# Mutating a minibinder against an EARS2 glutamyl-tRNA synthetase

The target was the mitochondrial-like nondiscriminating glutamyl-tRNA synthetase EARS2 from Asterias amurensis.

Target sequence: MELTDEYLLRVLEARKNHISRIYDLCQPDYSYLWLRPDGRREDFIAVSENAEIILSEACQEIEGLPESVYEDVKELSAQLRRSSDRLQGVPYAVYMKILRLALSNLKRGASVAEMMSVLGKSEVVQRLNASLQSVVQDAT

Starting binder: MSSREEIMERIIKLLRKLVRIVERAIRRNKGINGEERKRLENFLDWLKDEVEDLEAMLKRFRRRSQ

The two are predicted to dock like this:
Amino acid sequence: MELTDEYLLRVLEARKNHISRIYDLCQPDYSYLWLRPDGRREDFIAVSENAEIILSEACQEIEGLPESVYEDVKELSAQLRRSSDRLQGVPYAVYMKILRLALSNLKRGASVAEMMSVLGKSEVVQRLNASLQSVVQDAT
Amino acid sequence: MSSREEIMERIIKLLRKLVRIVERAIRRNKGINGEERKRLENFLDWLKDEVEDLEAMLKRFRRRSQ
């Protein structure tokens, strides 16, 4: 991922009320800001046997959202809920765990919508697609 | 190199670039009022302090890793 001074300013603005020092952003909970996750198929399947369907729905829905939606965490949360509701038999909590894993390689942590807003559309789409490909498997 | 070390290096590099941008904005903006200039100077001082602290932490981290 490309790290720019503009991105750093976006991170600082988003987290200014939650950190006292920039070093706080070097902690593991914030690693998603600086490093792409390398989640494996087995990591996703351990969370849900429906991981492929979840990631496929998220990829399709998220790519369709305009950039302006990513600037509004409340609207993004609403869109994620609507995406989850389209999946029969998938609890919202499970849907969000898969997305959090895809964005951060963590099972718990920051709000998925907050992560998406800071990362921006292009990076979110990249991570979701990479996770979907990981779950589908490369070998035949 | 550990992922925390890599993150610290990347953040330090970005912060140094940001320091230069803010310094340039202060020097070249003749229309800036006194209150706005004070805010930018305070922000610049904070950035510089954070760079120094991160650099010190990175140096300490590298010594403990050797």
């Amino acid at each position: 991922m490309e790290l720019t001074d503009e991105y750093l300013l976006r991170v600082l603005e988003a987290r200014k009320n939650h950190i006292s020092r920039i070093y706080d952003l070097c902690q593991p909970d914030y690693s998603y800001l600086w490093l792409r996750p390398d989640g494996r198929r087995e990591d996703f399947i351990a969370v849900s046997e429906n991981a492929e369907i979840i990631l496929s729905e998220a990829c399709q829905e998220i790519e369709g959202l305009p950039e302006s939606v990513y600037e509004d965490v409340k609207e993004l949360s609403a869109q994620l809920r609507r995406s989850s509701d389209r999946l029969q038999g998938v609890p919202y909590a499970v849907y969000m765990k898969i997305l959090r894993l895809a964005l951060s390689n963590l099972k718990r942590g920051a709000s998925v919508a907050e992560m998406m807003s800071v990362l921006g559309k292009s990076e979110v789409v990249q991570r979701l697609n990479a996770s979907l490909q990981s779950v589908v498997q490369d070998a035949t | 190199m550990s992922s925390r070390e890599e993150i610290m290096e990347r953040i330090i590099k970005l912060l140094r670039k940001l320091v230069r941008i803010v310094e340039r904005a202060i020097r070249r903006n003749k229309g800036i009022n006194g209150e706005e200039r004070k805010r930018l100077e305070n922000f610049l001082d904070w950035l510089k302090d954070e760079v120094e602290d991160l650099e010190a932490m990175l140096k300490r981290f590298r010594r403990r890793s050797q």

All structures and binding outcomes were computed predictions, and none was measured.

## Round 1: R10F+I21F+L54V

The starting binder was the first template, the best design so far. Its Arg10 touched target Leu3 and hydrogen-bonded to the Trp34 backbone, Ile21 grazed target Asp5, and Leu54 rested on target Ile22 and Tyr23. R10F+I21F+L54V weakened predicted affinity and was discarded.

No reliable pose emerged. Losing the hydrogen bond or shortening Leu54 may have mattered, but the mutations could not be separated.

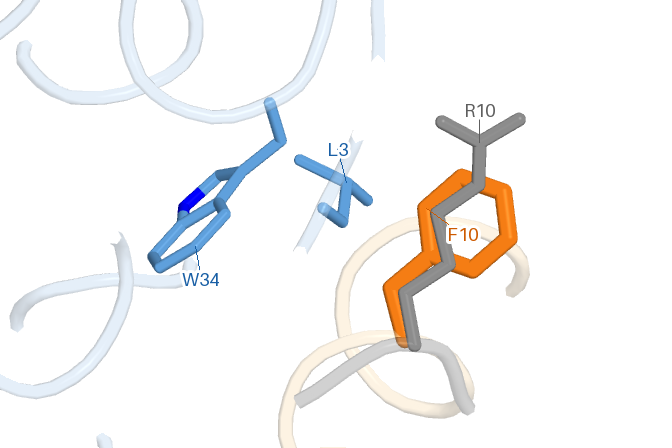
R10F beside target Leu3 and Trp34, with the old side chain gray, the new one orange and target residues blue. Each close-up shows one of several predicted models, with close polar atoms joined by dashes; the text goes by what most predictions agree on, which may be fewer bonds.

## Round 2: W46L

Trp46, on the binder's second helix, lay against target Ile22. With W46L, modelled binding came out weaker than for the template.

The variant could not be placed with confidence. Leucine may have been too small to replace the broad aromatic ring.

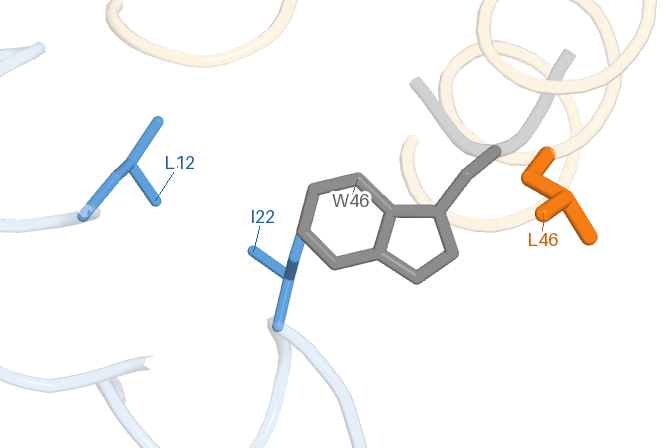
W46L with target Leu12 and Ile22.

## Round 3: L14F+W46Y+M57Q

Binder Leu14, on the first helix, touched target Leu3, Thr4 and Leu8, while Trp46 and Met57 met target Ile22 and Tyr23, respectively. Against the template, L14F+W46Y+M57Q won by a wide margin on predicted binding and became the new template.

Phe14 contacted Asp5, Leu8, Leu9 and Leu12 along a target helix. Tyr46 only brushed target Ile22, and Gln57 stayed against target Tyr23. Binder Arg10 moved its hydrogen bond to the target's Leu3 backbone, formed a salt bridge with Asp5 and reached Leu8. A phenyl ring plausibly suited the leucine-rich surface, although no single mutation could be credited.

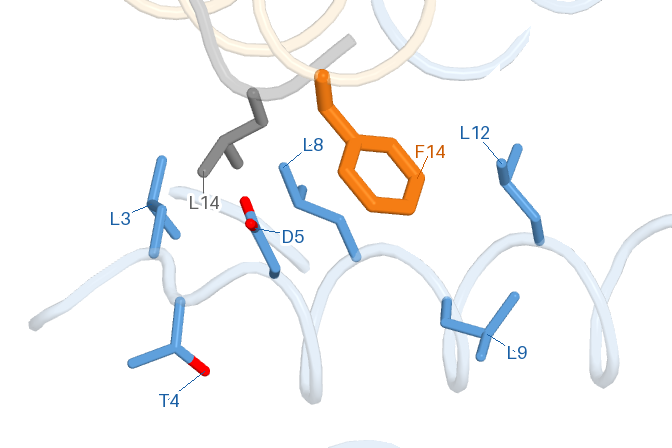
L14F with target Leu3, Thr4, Asp5, Leu8, Leu9 and Leu12.

## Round 4: I7A+F14L+L54A

Binder Ile7 touched target Trp34 and Leu35, Phe14 covered the leucine-rich helix, and Leu54 met target Ile22 and Tyr23. The I7A+F14L+L54A variant's computed affinity sank far below the template's.

No dependable complex was obtained. Shrinking three hydrophobic side chains together probably removed too much buried surface.

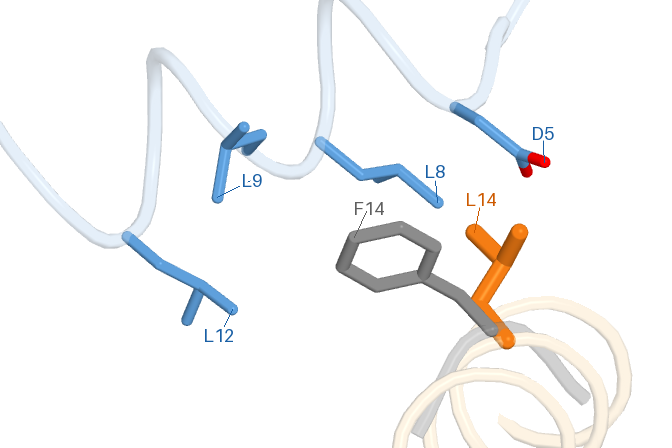
F14L, overlaid on the template's pose, with target Asp5, Leu8, Leu9 and Leu12.

## Round 5: L15Y+E50K+Q57N

Binder Leu15 touched target Ile22, and Gln57 touched target Tyr23. Binder Glu50 lay against target Arg21 and Ile22, hydrogen-bonding to the latter's backbone. L15Y+E50K+Q57N was predicted to be highly detrimental to binding.

The pose was uncertain. Lysine could not accept that hydrogen bond and may have repelled target Arg21, though the other mutations could also have contributed.

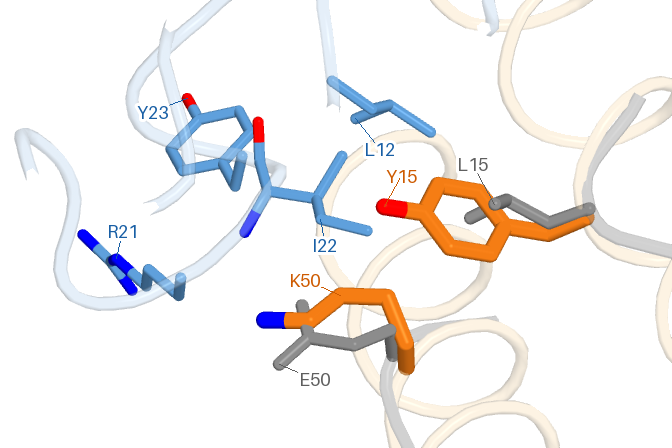
E50K and L15Y, overlaid on the template's pose, with target Leu12, Arg21, Ile22 and Tyr23.

## Round 6: I11L

Ile11, on the binder's first helix, rested on target Trp34. I11L improved predicted affinity and was carried forward.

Leu11 only skimmed target Leu8, Ile22, Cys26 and Trp34, so its own contacts did not explain the gain. Binder Glu50 and Asp53 gained salt bridges to target Arg21, while binder Met8 and Leu54 lost some packing. The differently branched side chain may have let the helices settle more favorably.

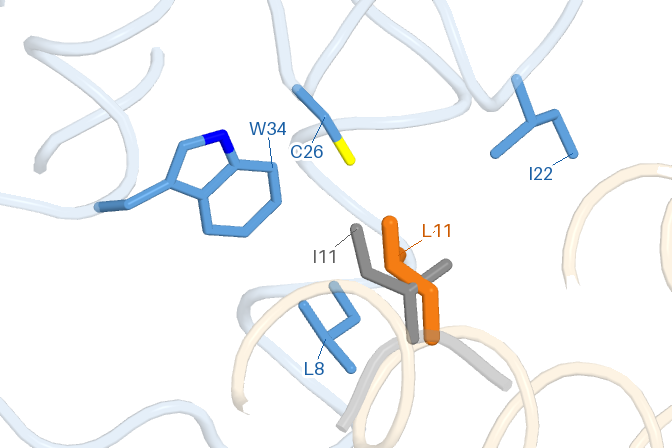
I11L with target Leu8, Ile22, Cys26 and Trp34.

## Round 7: Q57L

Binder Gln57 leaned on target Tyr23. With Q57L, predicted binding came out much weaker than for the template.

No trustworthy pose was available to explain this. Methionine had earlier made the same contact, so leucine's shorter, branched shape may have mattered as much as the lost polarity.

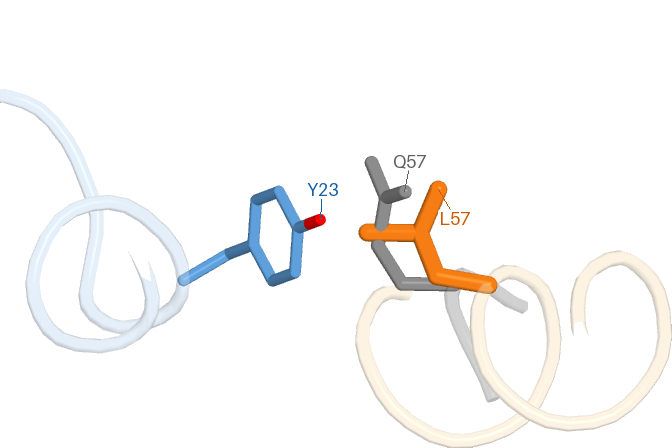
Q57L with target Tyr23.

## Round 8: R10G

Binder Arg10 touched target Leu3 and Leu8, bonded to the Leu3 backbone and paired with Asp5. Against the template, R10G lost heavily on modelled binding.

Gly10 retained only a faint contact with target Leu8. The missing salt bridge and hydrogen bond were likely causes, and glycine may also have loosened the helix.

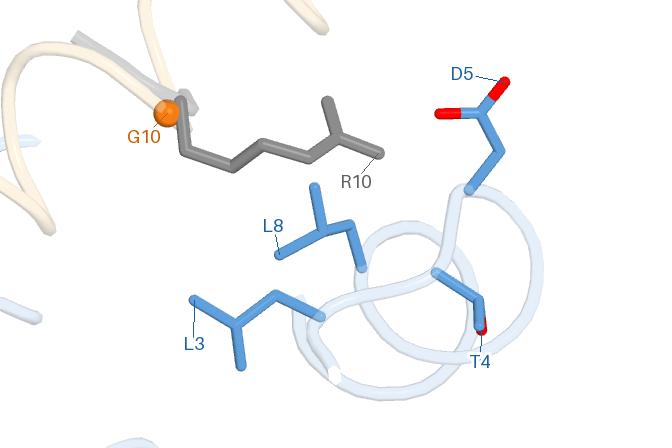
R10G with target Leu3, Thr4, Asp5 and Leu8.

## Round 9: S3W

Ser3, near the binder's amino terminus, scarcely reached target Leu35. The S3W variant's predicted affinity rose above the template's, and it became the new template.

Trp3 spread across target Cys26, Gln27, Pro28, Ser31, Trp34 and Leu35, and binder Met8 regained contact with target Cys26. The large indole probably buried surface that serine had left open, outweighing losses such as binder Glu50's salt bridge.

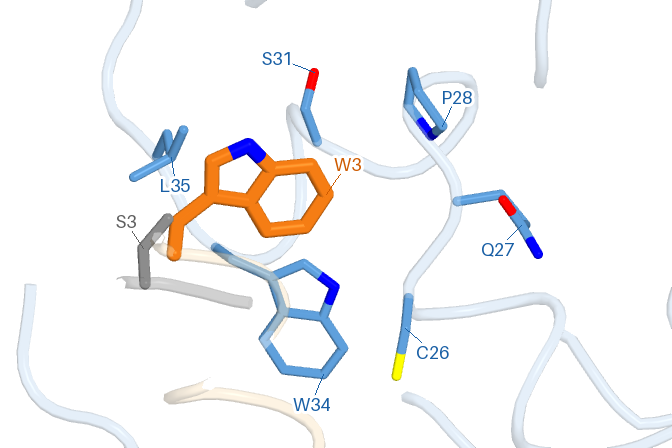
S3W with target Cys26, Gln27, Pro28, Ser31, Trp34 and Leu35.

## Round 10: E50W

Binder Glu50 still touched target Arg21 and Ile22 and bonded to the Ile22 backbone. Applied to this binder, E50W was predicted to be detrimental to binding.

Trp50 contacted target Leu12 and Ile22 but lacked the hydrogen bond, and binder Leu15 lost touch with target Ile22. The gains, including a bond from binder Asp53 to the target's Tyr23 backbone, apparently did not compensate.

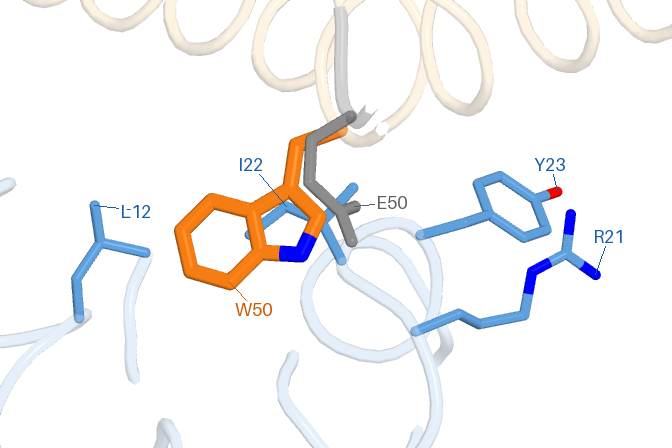
E50W with target Leu12, Arg21, Ile22 and Tyr23.

## Round 11: E50R

E50R reversed the charge of the same glutamate beside target Arg21 and Ile22. It greatly weakened computed affinity.

Arg50 touched only target Ile19. Loss of the backbone bond, compounded by repulsion from target Arg21, was the likely reason.

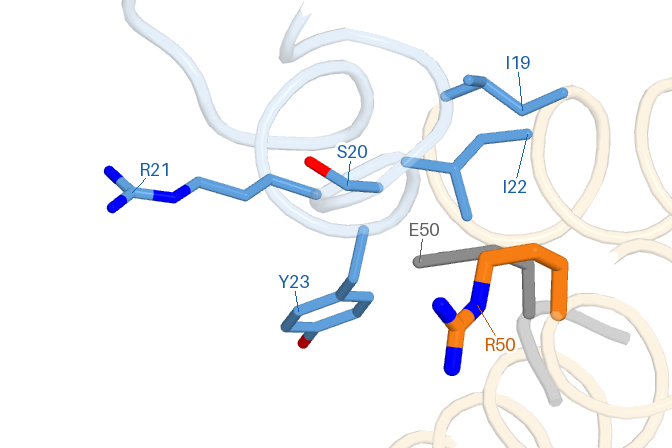
E50R with target Ile19, Ser20, Arg21, Ile22 and Tyr23.

## Round 12: I7W

Binder Ile7 sat against target Trp34. With I7W, predicted binding came out weaker than for the template.

Trp7 reached target Leu3, Tyr7, Leu8, Val11, Cys26, Leu33 and Trp34 and bonded to the Leu25 backbone, while binder Trp3 lost target Gln27. These richer contacts did not explain the decline, though fitting so large a ring may have caused strain.

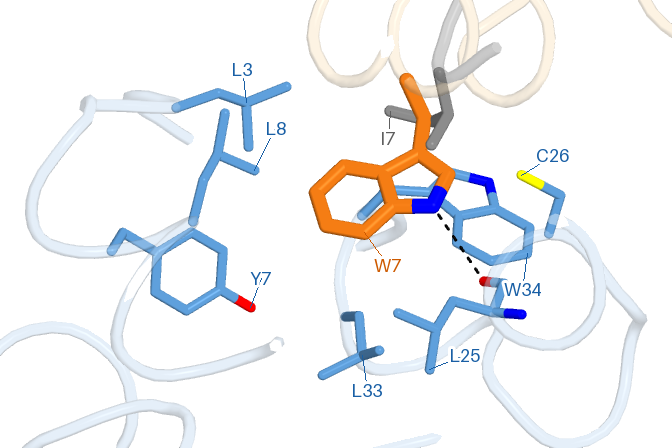
I7W with target Leu3, Tyr7, Leu8, Leu25, Cys26, Leu33 and Trp34.

## Round 13: I7V

I7V trimmed one carbon from the isoleucine that touched target Trp34. It roughly tied with the template on predicted binding, and Ile7 was kept.

Val7 still met target Trp34, suggesting that a modest branched side chain sufficed.

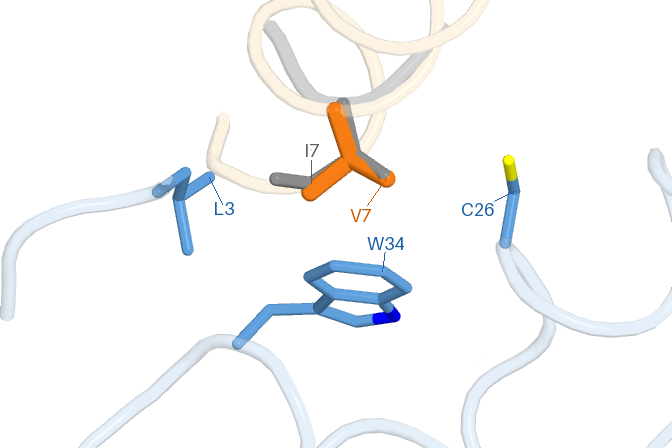
I7V with target Leu3, Cys26 and Trp34.

## Round 14: D53E

Asp53, on the binder's second helix, formed a salt bridge with target Arg21. The D53E variant's expected affinity stayed about level, and the template was unchanged.

Glu53 kept the bridge and added packing against target Arg21, which also paired with binder Glu50 again. Either length of acidic side chain seemed adequate.

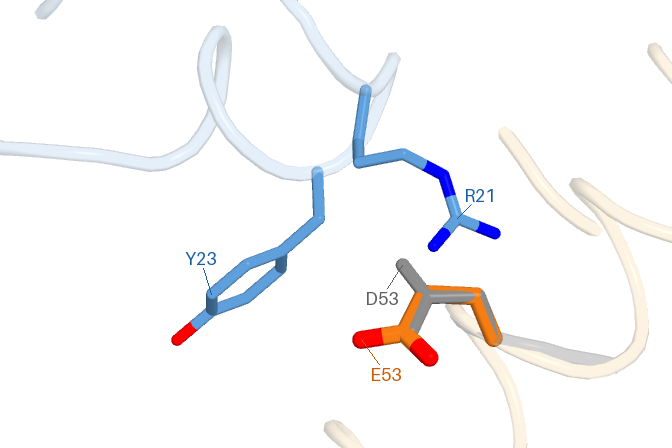
D53E with target Arg21 and Tyr23.

## Round 15: E50P

E50P replaced the glutamate that touched target Arg21 and bonded to the Ile22 backbone. It was predicted to be severely detrimental to binding.

Pro50 touched only target Ile22. Like tryptophan and arginine, it gave up the hydrogen bond, and it may also have distorted the second helix.

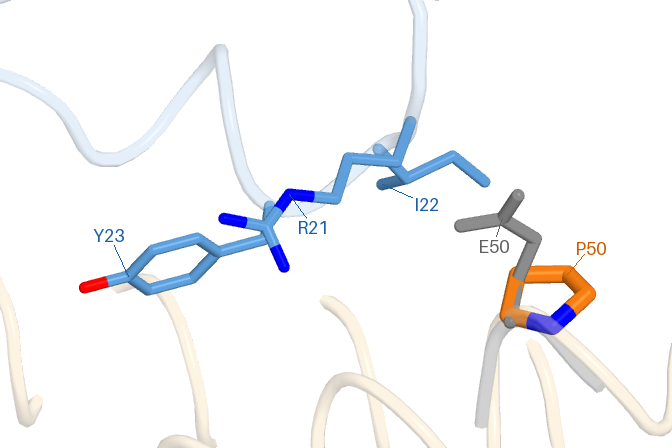
E50P with target Arg21, Ile22 and Tyr23.

## Round 16: I7V+L11P+F14Y

Binder Ile7 touched target Trp34, Leu11 grazed target Leu8, Ile22 and Cys26, and Phe14 covered the leucine-rich helix. I7V+L11P+F14Y sharply weakened predicted affinity.

No convincing pose was found. Since I7V alone had been neutral, the likelier causes were proline disrupting the first helix or the tyrosine hydroxyl meeting a nonpolar surface.

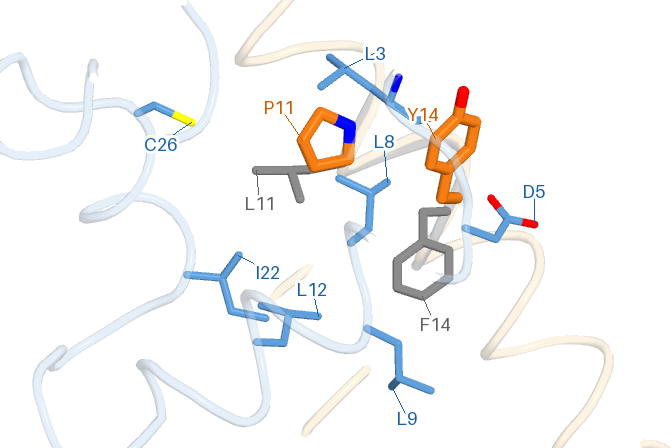
F14Y and L11P, overlaid on the template's pose, with target Leu3, Asp5, Leu8, Leu9, Leu12, Ile22 and Cys26.

## S3W+I11L+L14F+W46Y+M57Q

The best design was the template from round 9, which also carried the mutations of rounds 3 and 6. Its interface was confidently modelled, and its predicted binding was far better than the starting binder's.

Final binder: MSWREEIMERLIKFLRKLVRIVERAIRRNKGINGEERKRLENFLDYLKDEVEDLEAQLKRFRRRSQ

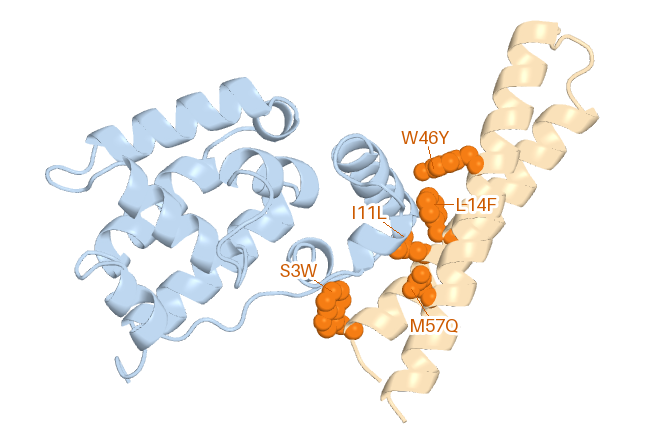
The final complex, with the target pale blue, the binder pale orange and side chains that differ from the start as orange spheres.

The predictions favored aromatic rings at two sites on the binder's first helix: Trp3 over the target patch from Cys26 to Leu35, and Phe14, never tested alone, against target Leu8, Leu9 and Leu12. Between them, they favored isoleucine or valine at position 7, leucine at 11, and Arg10 to engage target Asp5 and the Leu3 backbone.

On the binder's second helix, they favored Glu50 for the target's Ile22 backbone, either acid at 53 for target Arg21, glutamine over leucine at 57 for target Tyr23, and possibly an aromatic ring at 46. They disfavored tryptophan at 7, glycine at 10, every tested replacement of Glu50, proline within the helices, and shrinking several hydrophobic contacts at once.